The target is a carbonic anhydrase from Sulfolobaceae.

Target sequence: MFNRYFLNKRLNLLMSIFTVMRLVVSCMDRRLNSYIKKKYQDAIVLRNAGANVNSLLMSLEKFNNKVDEVILLPHTDCGAMKVVYSSLKEGKKITSLVEEKLVSQFSSKKFSSLSELERLNMEIQEENLKRIFGDKVRAELVDVNKIEIPPSNDPYMVYVTVPSQLVRLSSNIYHISAEDKEIWDSLDIAVYAMNITKIISQNDKLAEKIRNMYPSVTVSTASF

Starting minibinder: MSRYEAEQLMVQAYLMAIDLIDVLVQADREGDYDKASIKRRFQAVAADYPDVSYDIDDILSADSMRGMVDRIVAQAAELKNKFARAA

The two are predicted to dock like this:
């Protein structure tokens, strides 16, 4: 009934109608916002603490066989890798289950500097992405000292969305972009490790869930 | 509707179209040509995409499984144009 030629022709037609689809997997770090928008404007973005693939498996599975290219964007001066480095190399005590889960991914790995750890993280996450998307994956370590970061005097805050094309975000806004069930680890880091007190949610339903989880945080709804 | 909301809905329409076609591919592999069974599988897909509406009965009205694929593609194109106009 269905042969490879018929299906490929129809799938190619769908891709033509909707334009080629790219997926970006990156850290939530505010400094990447302008870079992603400039270079990967039409990509769907998934963003979390440390560009951690194992924390995005439900989000990623929805795009299996539905995208042409997957771009992994970890970065230098990475807050998530600083937590790992401090724990494993500087003896800093982990105080949250979320940080423990992050650190445990590196406990058997060899590295002697934050720079080495950041490259190791890129290799680990790239390998994990390739298990899902194969040869469609490429990785780019973004050096935050070599990209344009527009200045901002505004207080830091977090914007939380489901997987979407990147909206224009000012450089004070951390972006968590994932399926509903996969936003919480990154939110815990933002609230408790980064002391973020303001969160913007994509919609009222998600805002209410976040407000219930973090009652001391100001949560508002906006559509960019 | 904002431009970004429209673009998000276009992405969902694309992803849903692929999933609906996959229902038909899997049904054919299983030898399951019962339209009521296929309808239930389509409805399961629709539950994952609550903001996008395909006309499932129109798809099922096709004379063949290949015809159903062609109707899915046609509806996807119409949805894309609808969301582009709303932005």
């Amino acid at each position: 009934m269905f042969n490879r030629y018929f299906l490929n022709k129809r799938l190619n037609l769908l891709m033509s109608i909707f334009t080629v689809m790219r997926l970006v997997v990156s850290c939530m770090d505010r400094r990447l916002n302008s870079y992603i928008k400039k270079k990967y404007q039409d990509a769907i973005v998934l963003r979390n603490a440390g560009a951690n693939v194992n924390s995005l498996l439900m989000s990623l599975e929805k795009f299996n066989n539905k995208v042409d290219e997957v771009i992994l964007l970890p970065h230098t001066d990475c807050g998530a890798m600083k937590v790992v480095y401090s724990s494993l190399k500087e003896g800093k005590k982990i105080t949250s289950l979320v940080e423990e889960k992050l650190v445990s991914q590196f406990s058997s790995k060899k590295f002697s500097s934050l720079s080495e750890l950041e490259r190791l993280n890129m290799e680990i996450q790239e390998e994990n992405l390739k298990r899902i998307f194969g040869d469609k994956v490429r990785a780019e370590l973004v050096d935050v000292n070599k990209i344009e970061i527009p200045p901002s005097n505004d207080p830091y805050m977090v914007y939380v969305t489901v997987p979407s094309q990147l909206v224009r975000l000012s450089s004070n806004i951390y972006h968590i972009s994932a399926e509903d069930k996969e936003i919480w680890d990154s939110l815990d880091i933002a609230v408790y490790a980064m002391n973020i007190t303001k969160i913007i949610s994509q919609n009222d339903k998600l805002a209410e869930k976040i407000r219930n989880m973090y009652p001391s945080v100001t949560v508002s709804t906006a559509s960019f | 509707m904002s431009r970004y909301e429209a673009e998000q809905l276009m992405v969902q329409a694309y992803l849903m179209a692929i999933d609906l076609i996959d229902v038909l591919v899997q049904a054919d592999r299983e030898g399951d040509y019962d339209k009521a069974s296929i309808k239930r599988r389509f409805q399961a897909v629709a539950a994952d995409y609550p903001d996008v509406s395909y006309d499932i009965d129109d798809i099922l009205s096709a004379d063949s499984m290949r015809g159903m694929v062609d109707r899915i593609v046609a509806q996807a194109a119409e949805l894309k144009n609808k969301f582009a106009r709303a932005a």

All structures and binding effects here are model predictions, and experiments might show something different.

The first mutant, V25I, was predicted to be harmless. In the binder's first helix, isoleucine rested against the target's Phe2 and Leu7 just as valine had, so the extra carbon apparently added little. The starting design remained the template.

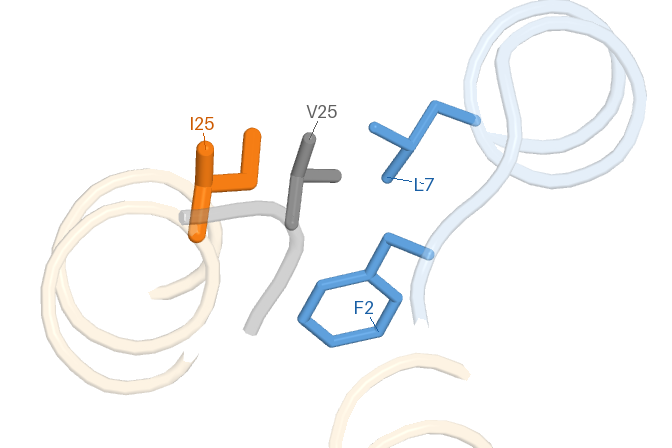
V25I beside the target's Phe2 and Leu7, with the old side chain in gray, the new one in orange and target residues in blue. Only one of the repeated predictions is pictured each time, with dashes for its possible hydrogen bonds; the text goes by what most predictions agree on, which may be fewer bonds.

Predicted affinity rose with D28E and R66E, and this mutant became the template. In the first helix, Asp28 had hydrogen-bonded to the backbone of the target's Phe2. The longer Glu28 also reached the backbone of Met1, taking over a bond from the binder's Arg66. In the fourth helix, Glu66 still lay against the target's Phe2 and Phe6. Added acidity may suit this positively charged end of the target, though neither change was tested alone.

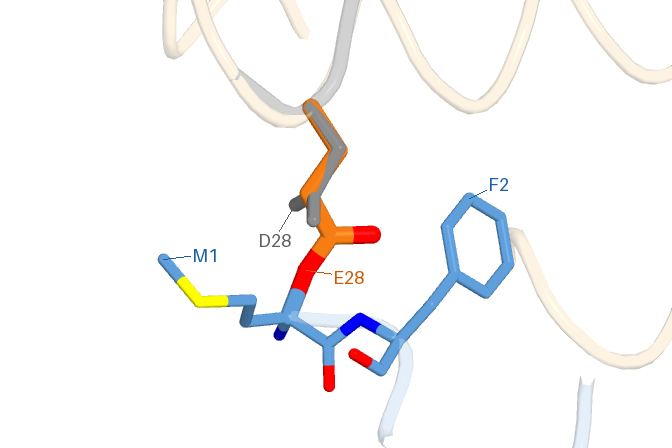
D28E near the target's Met1 and Phe2.

Pairing I18H with A77E raised predicted affinity sharply. Ile18, midway along the first helix, had touched the target's Lys62, whereas histidine met Leu14 and Lys66. Position 77, in the fourth helix, stayed against the target's Ile17. The binder also shifted, bringing its Tyr4 onto the target's Tyr159 and Thr161. Either change could have driven the gain, and both entered the template.

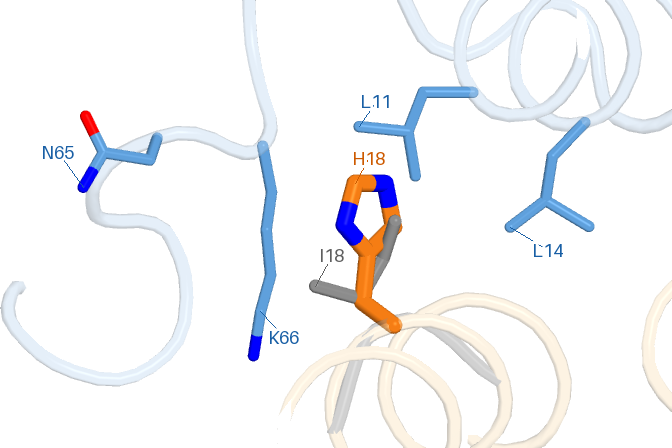
I18H among the target's Leu11, Leu14, Asn65 and Lys66.

Y4F with K80L was predicted to be very harmful. The binder's Tyr4 had nestled among the target's Tyr159, Thr161, Ser164 and Val167, hydrogen-bonding to Thr161, while Lys80 lay against the target's Phe18. Phenylalanine lacks tyrosine's hydroxyl, and leucine lacks lysine's reach and charge. No reliable complex emerged to show which loss mattered.

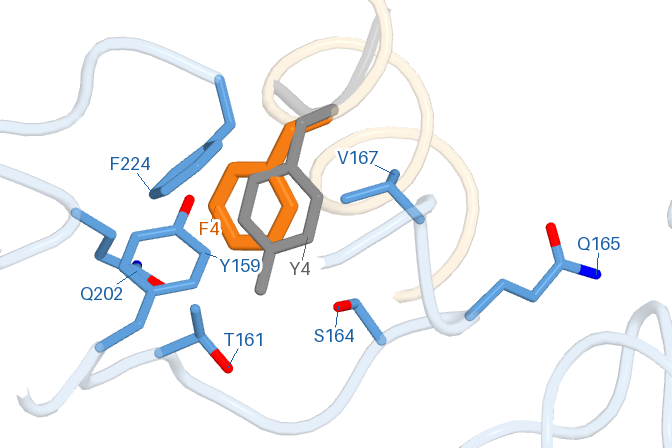
Y4F laid onto the template's pose, near the target's Tyr159, Thr161, Ser164 and Val167.

With D51K, predicted affinity fell. Neither side chain at this binder loop position made lasting contact with the target, yet the pose moved and the binder's Tyr4 left the target's Tyr159 and Thr161. The charge reversal may have acted indirectly, but the contacts do not show how.

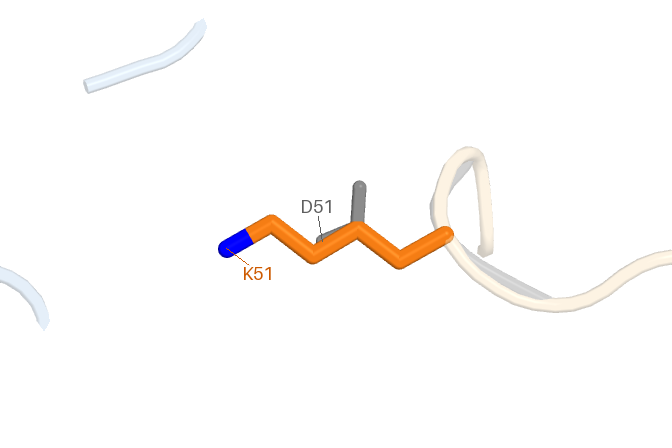
D51K, with no target residue close enough to be drawn.

The mutant carrying Y14K and Y49K suffered a steep fall in predicted affinity. In the first helix, Tyr14 had covered the target's Leu14, Met15, Phe18 and Val20 and hydrogen-bonded to the backbone of Lys66. Lysine kept some packing and formed a salt bridge with the target's Asp68, but lost Leu14 and the backbone bond. A broad ring probably suits this greasy patch better. The binder's loop residue Tyr49 had only grazed the target, though its replacement may also have contributed.

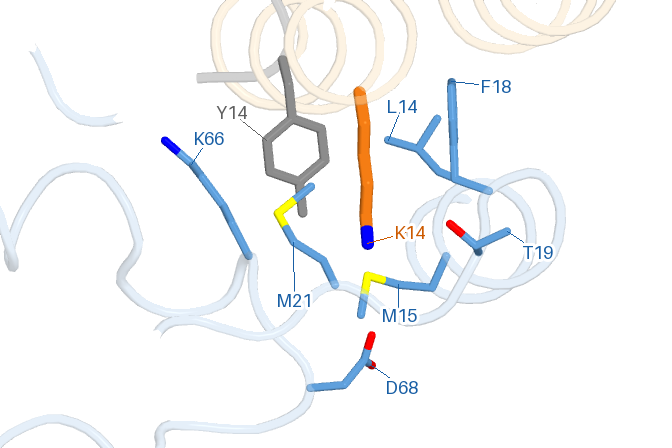
Y14K near the target's Leu14, Met15, Phe18, Met21, Lys66 and Asp68.

Y4M and A13K together were also predicted to be strongly harmful. The binder's Met4 retained much of tyrosine's packing but lost the hydrogen bond to the target's Thr161. Further along the first helix, Ala13 had sat against the target's Phe18, and lysine gave up that contact, perhaps being too long and polar for the spot.

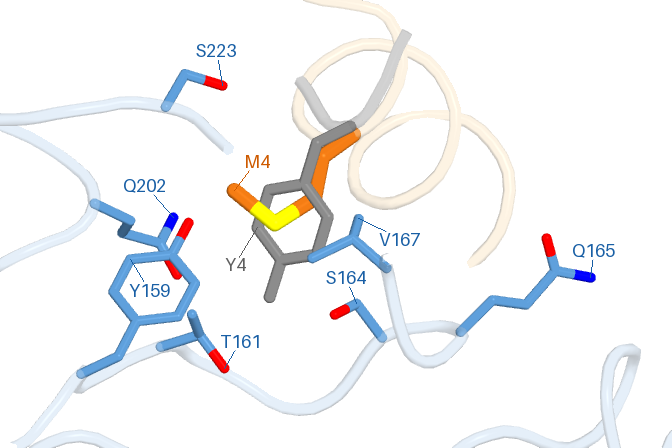
Y4M beside the target's Tyr159, Thr161, Ser164 and Val167.

Predicted affinity dropped heavily for L15R plus E77L. The binder's Leu15 had leaned on the target's Phe63, while arginine found no stable partner. Leu77 touched the target's Ile17 as glutamate had. Trading a hydrophobic contact for an unpaired charge is a plausible cause, although removing the acid at 77 could also have mattered.

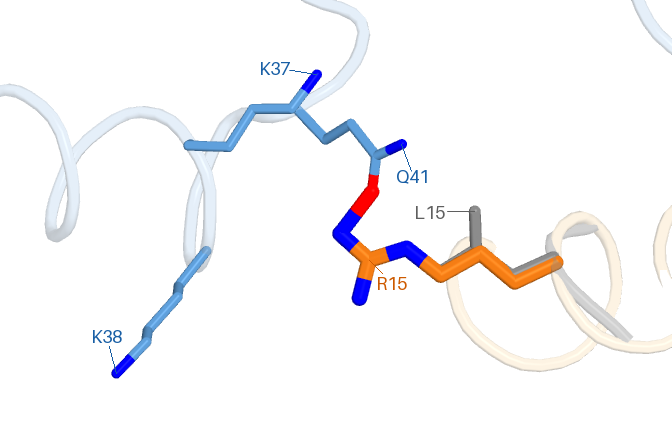
L15R with the target's Lys37, Lys38 and Gln41.

Combining D19E with E77P was predicted to do considerable harm. In the first helix, Asp19 had formed a salt bridge with the target's Lys66, whereas glutamate merely brushed Lys62. Pro77 still met the target's Ile17, but proline lacks the backbone hydrogen a helix needs and may have distorted the fourth helix.

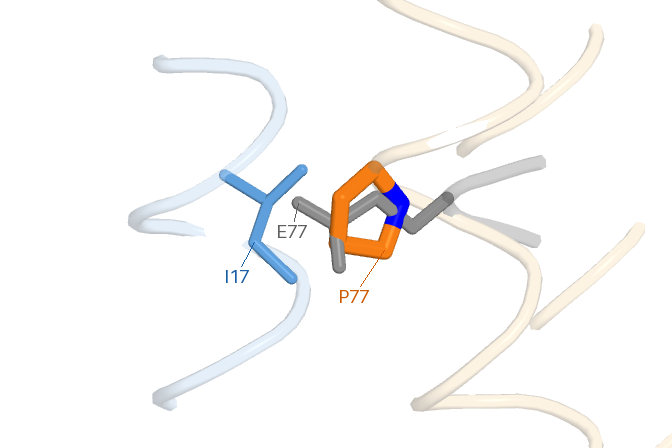
E77P next to the target's Ile17.

Q8T and E28T left predicted affinity about level, and the template was retained. The binder's Thr8 preserved glutamine's hydrogen bond to the target's Gln202 but no longer touched Val162 or Ser164. Thr28 stayed against the target's Met1 and Phe2 without glutamate's backbone bond. Those lost contacts thus seemed dispensable, unless the two changes offset each other.

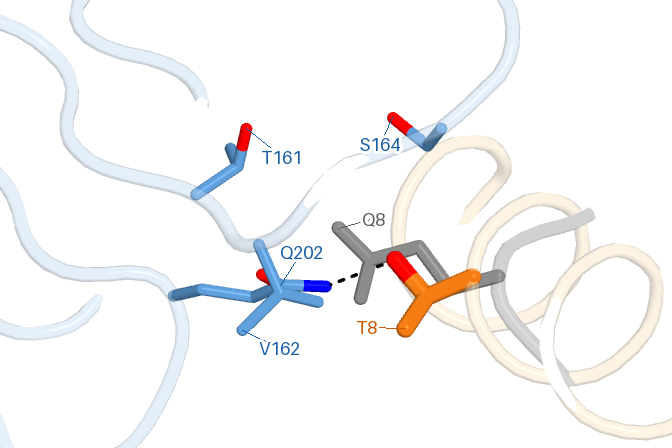
Q8T near the target's Thr161, Val162, Ser164 and Gln202.

On its own, A76E was predicted to be severely harmful. Ala76 had pressed the binder's fourth helix against the target's Phe18, and the mutant had no dependable binding pose. A larger, charged side chain probably could not fit against that nonpolar ring.

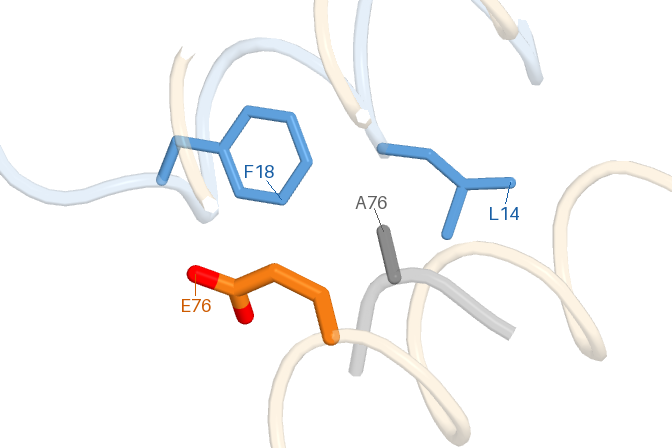
A76E beside the target's Leu14 and Phe18.

Predicted affinity plunged when H18D was joined with E77M. The binder's His18 had lain against the target's Leu14 and Lys66, and Glu77 against Ile17. Aspartate is short and costly to bury beside a leucine, while methionine removed a charge. Without a credible pose, neither explanation could be checked.

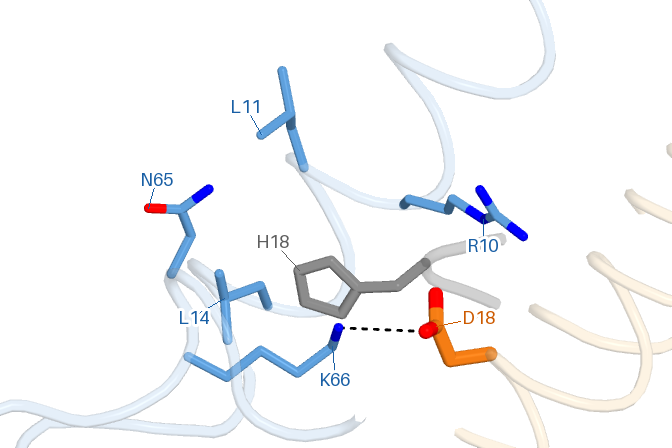
H18D among the target's Arg10, Leu11, Leu14, Asn65 and Lys66.

D19K with E66D likewise brought a large fall in predicted affinity, and the complex could not be placed with confidence. The binder's Lys19 would put a positive charge where aspartate had paired with the target's Lys66. The binder's Asp66, shorter than glutamate, would offer less surface to the target's Phe2 and Phe6.

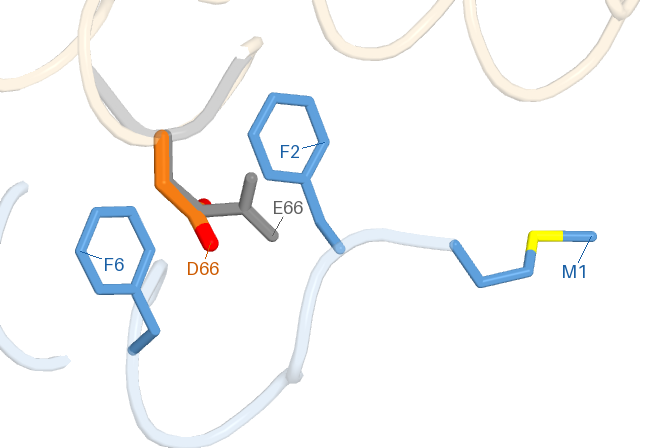
E66D laid onto the template's pose, near the target's Met1, Phe2 and Phe6.

The single change D19F was predicted to be helpful and was carried into the template. It exchanged the salt bridge to the target's Lys66 for packing against Lys62 and Phe63. An aromatic ring can lie along both a lysine's hydrocarbon stem and another ring, which may have outweighed the lost charge pair. The pose shifted too, moving the binder's Tyr4 from the target's Tyr159 and Thr161 to Lys37, Gln41 and Leu166.

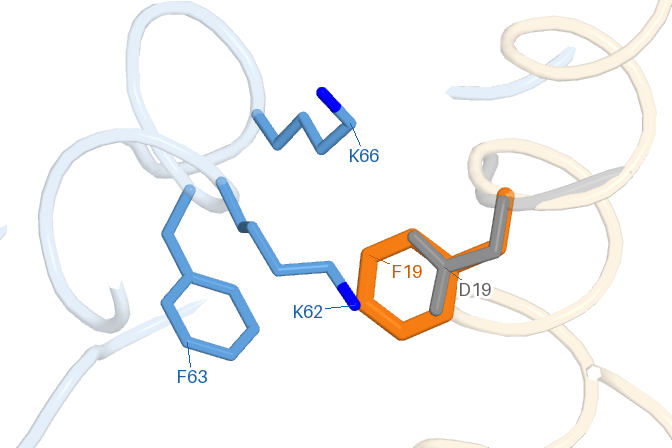
D19F with the target's Lys62, Phe63 and Lys66.

Y4R plus Q12K lowered predicted affinity greatly. The binder's Arg4 engaged only the target's Gln41, giving up tyrosine's packing on Lys37 and Leu166 and its hydrogen bond to the Val167 backbone. Two turns along the helix, Gln12 had hydrogen-bonded to the target's Gln165 and the backbone of Ser164, which lysine scarcely reached. Both positions lost contacts, so either could have been responsible.

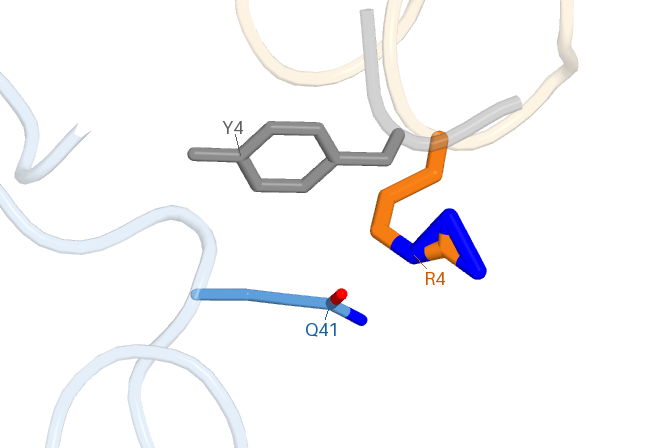
Y4R beside the target's Gln41.

K80M alone was predicted to be highly harmful, leaving no trustworthy pose. The binder's Lys80 had rested on the target's Phe18, which might seem a natural partner for methionine. Yet both nonpolar replacements tried here came with steep losses, suggesting that lysine's charged tip mattered. The contacts alone do not explain why.

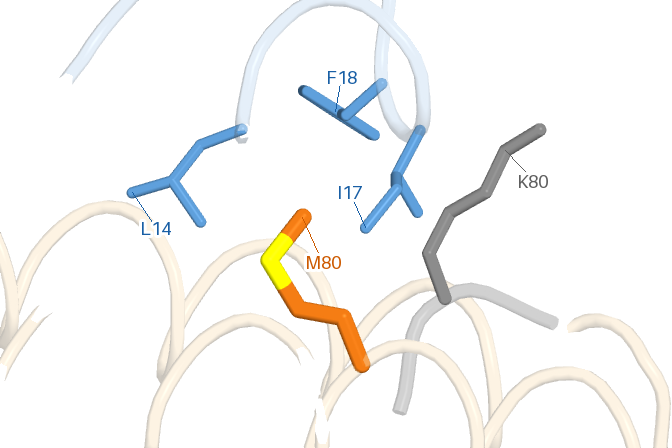
K80M near the target's Leu14, Ile17 and Phe18.

The best design overall carried I18H, D19F, D28E, R66E and A77E. Its modelled interface was confident, and its predicted affinity was far above that of the start.

Final minibinder: MSRYEAEQLMVQAYLMAHFLIDVLVQAEREGDYDKASIKRRFQAVAADYPDVSYDIDDILSADSMEGMVDRIVAQAEELKNKFARAA

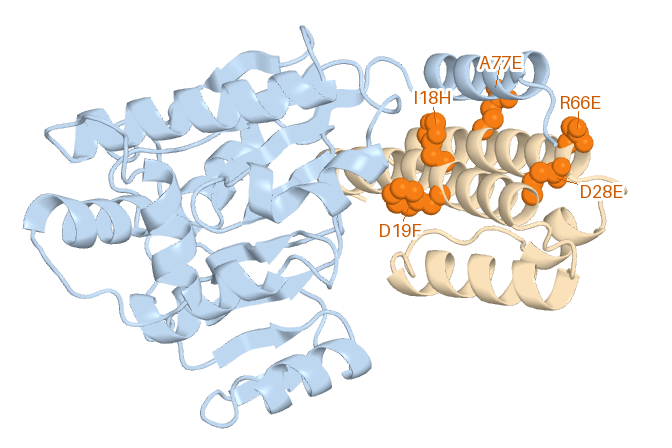
The final complex, with the target in pale blue, the binder in pale orange and the changed side chains as orange spheres.

For this target, the predictions favor a binder whose first and fourth helices cover the hydrophobic stretch from the target's Phe2 to Met21. Around the target's Phe18, they favor aromatic Tyr14, small Ala13 and Ala76, and long, charged Lys80 on the binder. The target's Phe63 suits nonpolar partners, here Leu15 and Phe19, while its Lys66 can pair with the binder's Asp22. His18 and Glu77 were favored as a pair, as were Glu28 and Glu66 near the target's first residues, where the binder's Asp70 also formed a salt bridge with Arg10. At the other end of the first helix, Tyr4 and Gln12 supplied hydrogen bonds to the target's loop from Ser164 to Val167.

Binder positions 8, 25 and 28 appeared to tolerate some variation. The predictions argue most directly against glutamate at 76, methionine at 80 and lysine at 51. Evidence from paired changes also cautions against replacing Tyr4, putting proline in the fourth helix, or placing positive charges at 13, 14, 15 or 19.